# Nanobody mutations against a bacterial cytoplasmic protein

The target was a cytoplasmic protein from Bacteria, possibly one domain of it.

Target sequence: MEIKKASEYSIYNMAELANSILAGCYYCKSIFNASEIKETTDDGKTALCPKCGIDSVLPESSPFQLNSETLTALNKFWF

Starting nanobody (VHH), numbered sequentially along the chain: DVQLVESGGGLVQPGGSLRLSCAASESIASISRLAWYRQGPGEQRELVAVIYSGGRTVYADSVKGRFTISRDNAKNMVYLLMSNLRPEDTAVYYCNRWAYAPWGQGTQVTVSS

Here is the predicted structure of the unmutated complex.
Amino acid sequence: MEIKKASEYSIYNMAELANSILAGCYYCKSIFNASEIKETTDDGKTALCPKCGIDSVLPESSPFQLNSETLTALNKFWF
Amino acid sequence: DVQLVESGGGLVQPGGSLRLSCAASESIASISRLAWYRQGPGEQRELVAVIYSGGRTVYADSVKGRFTISRDNAKNMVYLLMSNLRPEDTAVYYCNRWAYAPWGQGTQVTVSS
């Protein structure tokens, strides 16, 4: 699993998130229902985290497991 | 590739202010996210502030209320206005799109009496 590829799944991701149940943010490390996403950037194509507002939201369908260990590792690399 | 060059650092007394500038080599209008990071002596680099193309901003708790990030797409500039500076704000400040992207040299801010 290539940590440096996380941004490929956290930008332009609203279409995939519309078909997702869970999402996770690798800035604040929260896991939440994708339906909680209210704000976007990139003309509506990229999600902003409903907890912290950062565009680091991963759909559950990404190659990255949504758990504390994975989100912490991503946080350390990206932030 | 967009190159980002930081400037505006210096020596300032506690309680003082500085404005940091980040000049882009190309248009930033299409860049969704621009951020300031800082790295203090012996410390890990940390996110300070983010500004999105739509104008939304996010701040680290340690600088909230004291720092203001802004962008000027017409001039291809990102700014960080720092006020009420404290010794713990001493760091090299970097402007970047993503934490893993190549880092510039940064600009040193030293807050000391």

All structures and effects on binding described here were computed, and none was measured in a laboratory.

## 1. Y100P

In the binder's CDR3, Y100 lay against the target's helical residues F77 and W78. With Y100P, the modelled interface improved, and this candidate became the baseline. Proline kept both contacts, so an aromatic side chain was not required here. Its ring restricts the backbone and may have steadied the loop.

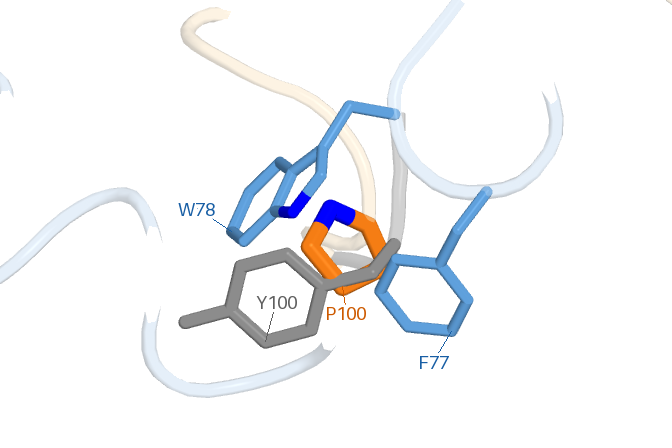
Y100P beside target F77 and W78, with the old side chain in gray, the new one in orange and target residues in blue. In every panel, a dashed line is a polar contact in that particular model; the text follows the consensus of the predictions, so the two can differ.

## 2. W98R

W98, also in CDR3, rested on target W78 in the baseline. The W98R candidate was expected to be a stronger binder and was carried forward. Arginine packed against target I11 and formed salt bridges with target D42 and D55. Its long, positively charged side chain probably suited these acidic loop residues better than a neutral indole ring had.

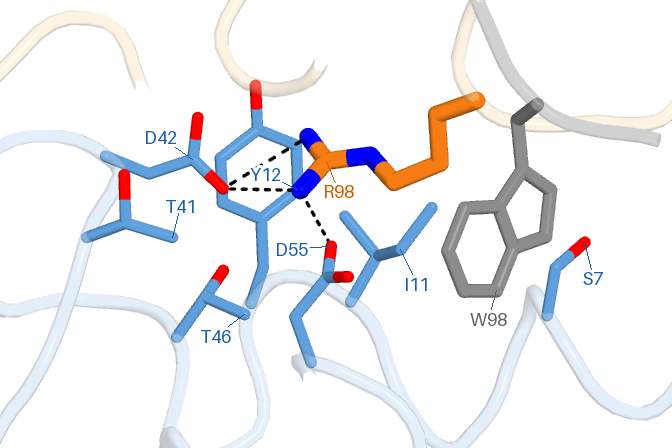
W98R shown with target residues including I11, D42 and D55.

## 3. R98N

R98N put a short, neutral amide in place of the CDR3 arginine that contacted target I11, D42 and D55. It scored far below the baseline and was dropped. Asparagine made no persistent contact, and binder S32 lost its hydrogen bond to target D42. Polarity without reach or charge appeared insufficient.

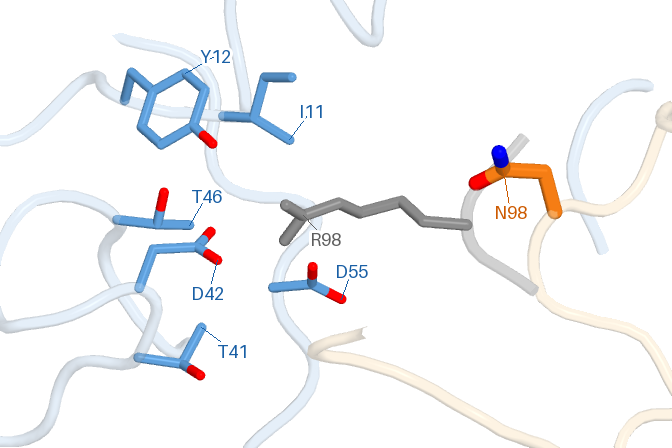
R98N shown near target I11, D42 and D55.

## 4. S53N

S53, in the binder's CDR2, only grazed target T41. S53N left predicted binding essentially unchanged, and the baseline kept serine. Asparagine found no lasting partner on the target, suggesting that this position lay at the margin of the interface.

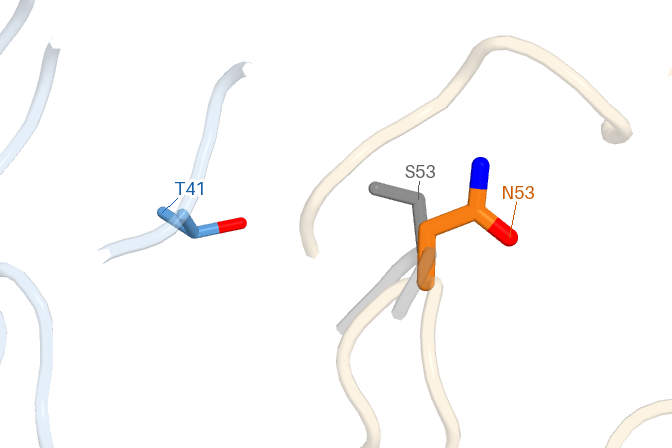
S53N shown with target T41.

## 5. R98H

R98H substituted an imidazole ring for the CDR3 side chain that bridged target D42 and D55 and lay on I11. The result was a much poorer predicted binder, so arginine stayed. Histidine only brushed target I11. Being shorter and mostly uncharged at neutral pH, it was probably ill suited to pairing with the aspartates.

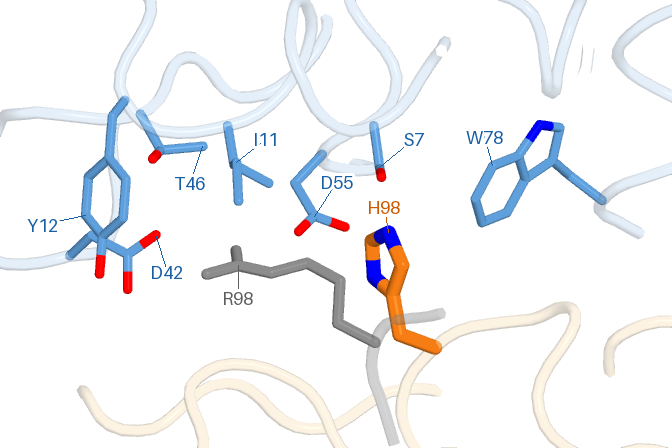
R98H among target residues including I11, D42, D55 and W78.

## 6. R98L

R98L placed a branched hydrocarbon where binder R98 had met target I11, D42 and D55. The modelled interface deteriorated sharply, and the mutation was discarded. Leucine made only glancing contacts with target I54, D55, W78 and F79, while binder S32 lost its hydrogen bond to target T41. Such loose packing apparently could not replace the salt bridges.

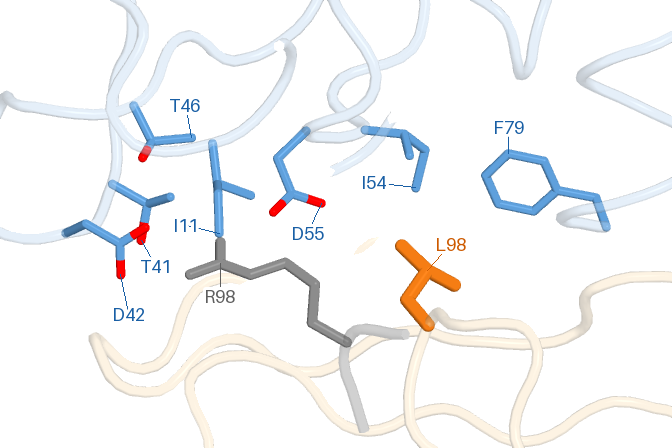
R98L among target residues including D42, I54, D55 and F79.

## 7. R98T

R98T exchanged the same arginine, the partner of target I11, D42 and D55, for a small hydroxyl-bearing residue. This candidate was expected to be a weaker binder and was not kept. Threonine packed on target W78, which may explain why the penalty was smaller than with asparagine, histidine or leucine. However, the salt bridges were gone, and binder S32, R33 and L47 lost contacts with target D42, D55 and F79, respectively.

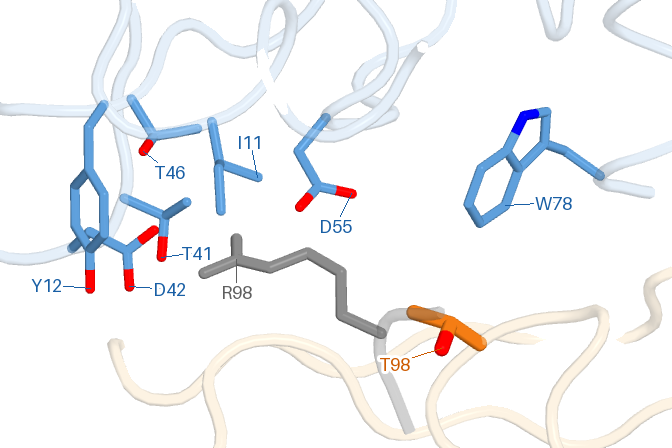
R98T shown with target residues including I11, D42, D55 and W78.

## 8. R33L

R33, in the binder's CDR1, lay against target D55 and formed a salt bridge with it. R33L was predicted to destabilize the complex severely, and the baseline stood. The candidate could not be placed reliably on the target, so its contacts were unknown. A nonpolar side chain beside the aspartate plausibly left that charge poorly compensated.

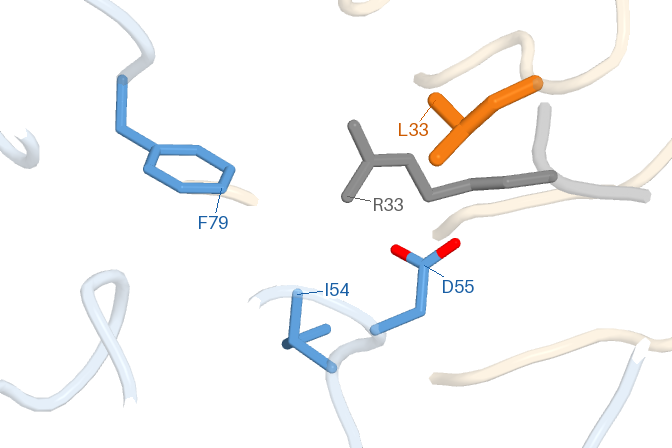
R33L shown with target I54, D55 and F79.

## 9. R33T

R33T shortened the CDR1 side chain that packed on and paired with target D55. It scored far below the baseline and was set aside. Threonine did hydrogen-bond to D55, but binder Y52 lost one of its hydrogen bonds to that aspartate and gained one to the target's G53 backbone. A neutral hydrogen bond seemed a poor substitute for the charged pair.

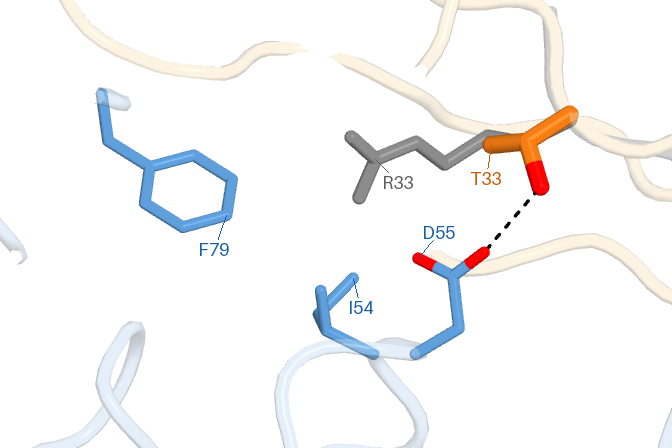
R33T beside target I54, D55 and F79.

## 10. A99R

A99, in the binder's CDR3, sat against target W78. A99R yielded a better predicted binder, which became the new baseline. Arginine packed on the same tryptophan, so the contacts alone did not explain the gain. A longer side chain could have covered more of the ring, and its positive charge may have suited the acidic target.

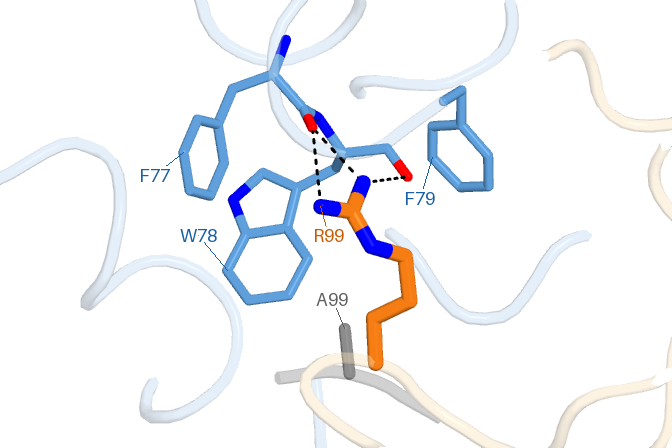
A99R shown with target F77, W78 and F79.

## 11. R33Y

In this baseline, binder R33 formed its salt bridge with target D55 and also packed on target F79. With R33Y, the modelled interface deteriorated greatly, and arginine was retained. Tyrosine preserved only the F79 contact. Binder R98 also shifted, losing target I11 and D42 and settling against W78, which suggested that the two arginines helped to position each other.

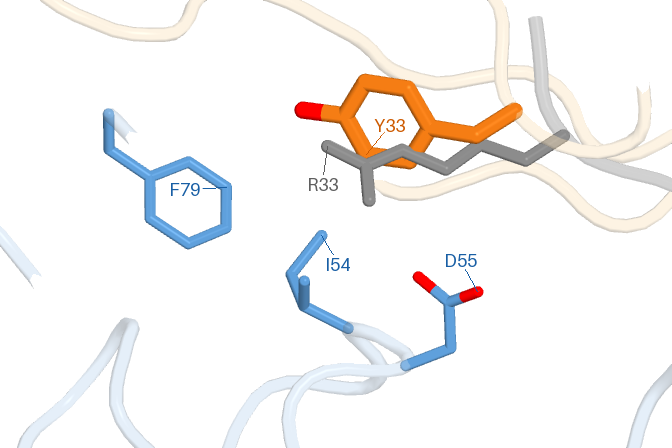
R33Y shown near target I54, D55 and F79.

## 12. Y52K

Y52, in the binder's CDR2, packed on target T41, L48 and D55, and hydrogen-bonded to both the backbone and side chain of D55. The Y52K candidate was expected to be a far weaker binder and was rejected. No reliable binding arrangement emerged. Although lysine offered a positive charge near an aspartate, its flexible chain probably could not reproduce the fit of the ring and its hydroxyl.

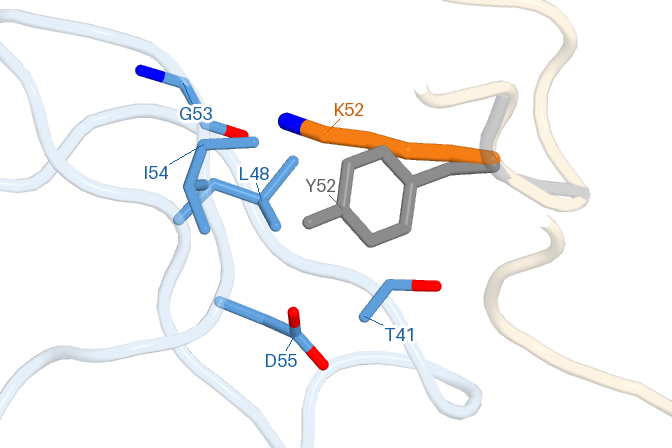
Y52K laid onto the earlier design's pose, with target T41, L48, G53, I54 and D55.

## 13. R56Y

R56, in the binder's CDR2, formed a salt bridge with target E39. R56Y scored below the baseline and was not adopted. Tyrosine packed on target E39 and L48, and binder Y52 gained a hydrogen bond to the target's G53 backbone. These additions apparently did not offset the loss of a polar partner for the glutamate.

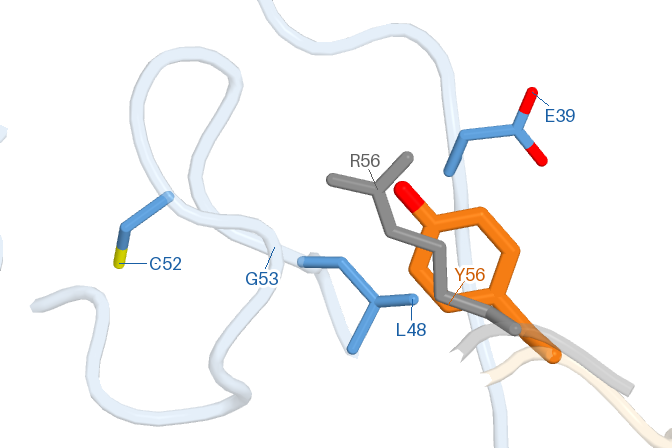
R56Y shown with target E39, L48, C52 and G53.

## 14. R98G

R98G removed the CDR3 side chain that reached target I11, D42 and D55. The mutation was predicted to destabilize the complex strongly, leaving the baseline in place. Glycine made only faint contact with target W78. As with the other replacements of R98, loss of the salt bridges was the likely cause, perhaps compounded here by a more flexible loop.

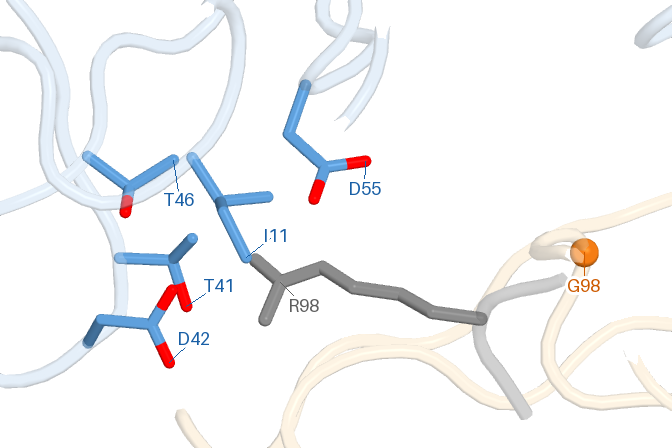
R98G shown with target residues including I11, D42 and D55.

## 15. V50W

V50, in the binder's CDR2, rested against target I54. V50W gave a much poorer predicted binder and was not carried forward. Tryptophan contacted target I54 and F79, but the surrounding network rearranged. Binder R33 took over the salt bridge to target D42 from R98, and binder S32 lost its hydrogen bond to target T41. New hydrogen bonds joined binder Y52 to the target's G53 backbone and binder R98 to target Y26. The bulky ring had probably displaced better interactions than it created.

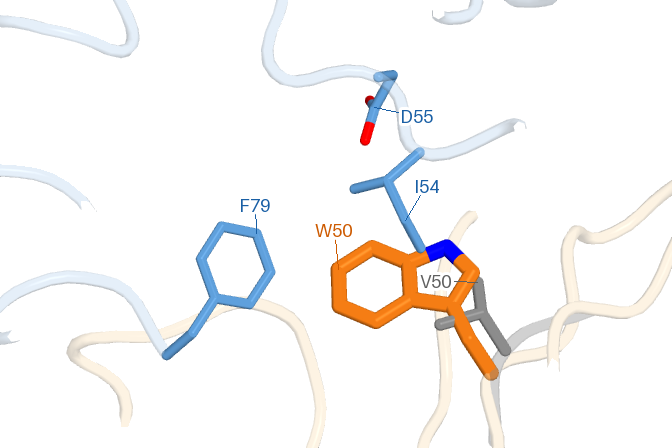
V50W beside target I54, D55 and F79.

## 16. S32G

S32, in the binder's CDR1, hydrogen-bonded to target T41. The modelled interface deteriorated with S32G, so serine remained. Glycine scarcely reached target T41 and D42, although binder Y52 gained a hydrogen bond to the target's G53 backbone. The serine hydroxyl seemed to provide a useful attachment to this polar loop.

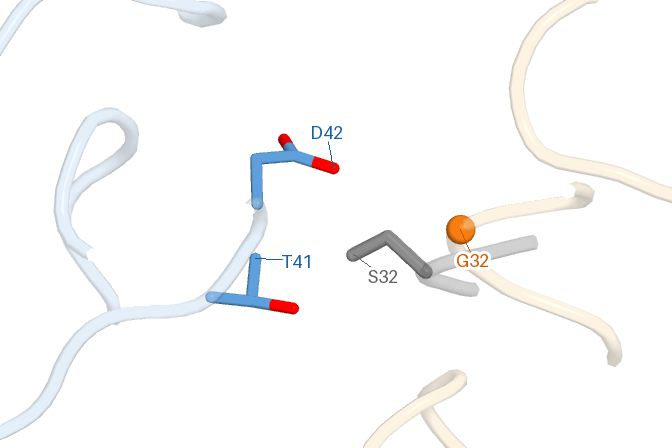
S32G shown with target T41 and D42.

## 17. Y52L

Y52L introduced an aliphatic residue in place of the CDR2 tyrosine that lay on target T41, L48 and D55 and hydrogen-bonded to D55. It scored far below the baseline, which was retained. As with lysine, the position of the nanobody on the target was uncertain. Hydrophobicity alone appeared inadequate, although neither mutation separated the role of the ring from that of the hydroxyl.

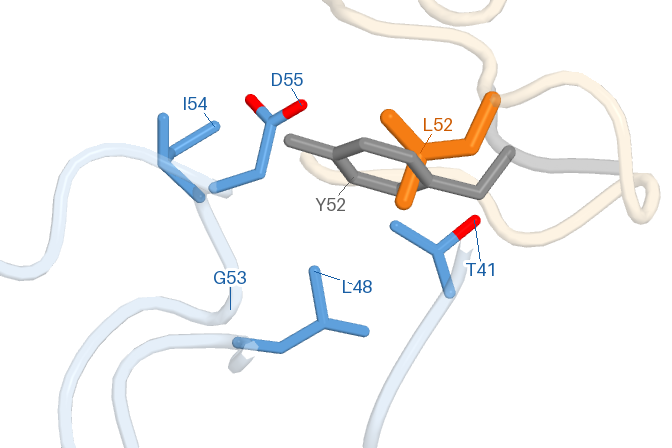
Y52L laid onto the earlier design's pose, with target T41, L48, G53, I54 and D55.

## 18. R33A

R33A reduced the CDR1 arginine, which contacted target D55 and F79, to a methyl group. The candidate was expected to be a much weaker binder and was discarded. Alanine hardly touched target D55. Binder R98 exchanged target I11 and D42 for F79, binder S32 lost its bond to target T41, and framework L47 gained a backbone hydrogen bond with target F79. Every replacement of R33 had been costly, pointing to a need for its charge and length.

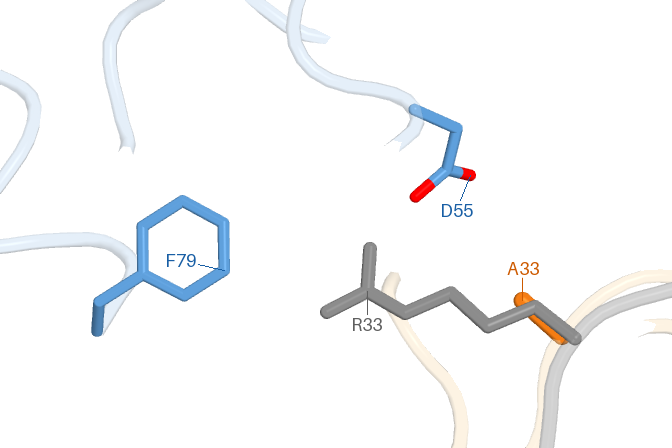
R33A shown with target D55 and F79.

## 19. R56Q

R56Q put a neutral amide in place of the CDR2 arginine paired with target E39. The mutation was predicted to stabilize the complex and was kept. Glutamine hydrogen-bonded to target E39 and the T40 backbone, and packed on target L48. Unlike tyrosine, it combined this packing with a polar link to the glutamate, which probably made the salt bridge dispensable.

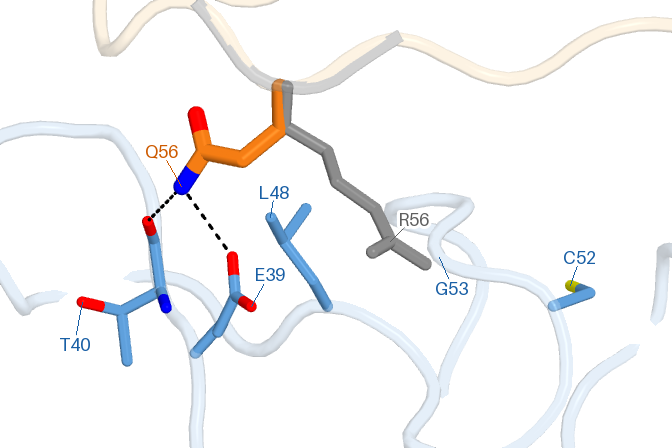
R56Q shown with target E39, T40, L48, C52 and G53.

## Final design and the target's preferences

The best design carried R56Q/W98R/A99R/Y100P and scored far above the starting nanobody, with a confidently modelled interface. In this complex, binder R99 also hydrogen-bonded to the backbone of target F77 and W78.

Final sequence: DVQLVESGGGLVQPGGSLRLSCAASESIASISRLAWYRQGPGEQRELVAVIYSGGQTVYADSVKGRFTISRDNAKNMVYLLMSNLRPEDTAVYYCNRRRPAPWGQGTQVTVSS

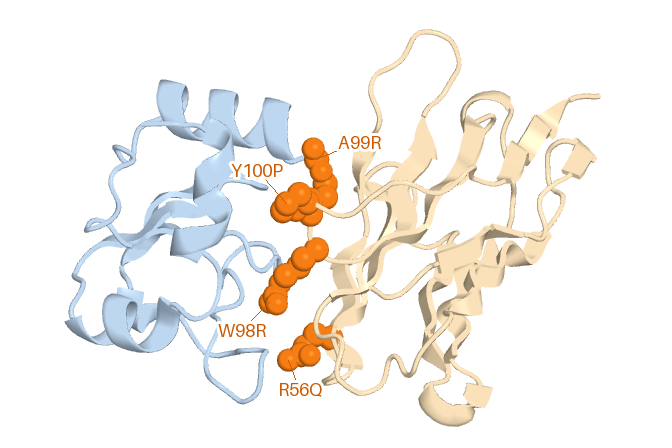
The final complex, with the target in pale blue, the binder in pale orange and side chains that differ from the start as orange spheres.

The predictions favored an interface centered on target D55, engaged by binder R33, Y52 and R98, with R98 also reaching target D42 and I11. Positions 33 and 98 called for the length and positive charge of arginine, and position 52 for tyrosine's combination of packing and hydrogen bonding.

Around this center, the predictions favored serine at binder position 32 for target T41, a compact valine at 50 for target I54, and glutamine at 56 for target E39, T40 and L48. Arginine at 99 and proline at 100 suited the helical patch formed by target F77 and W78. Binder L47 packed on target Y27 and F79, and binder V58 on target G53 and I54, but neither was varied. Position 53 accepted serine or asparagine about equally.

The changes to avoid, according to the predictions, were neutral residues at binder positions 33 and 98, lysine or leucine at 52, tryptophan at 50, tyrosine at 56 and glycine at 32. Added bulk or extra contacts did not pay when they disturbed the network around the target's aspartates.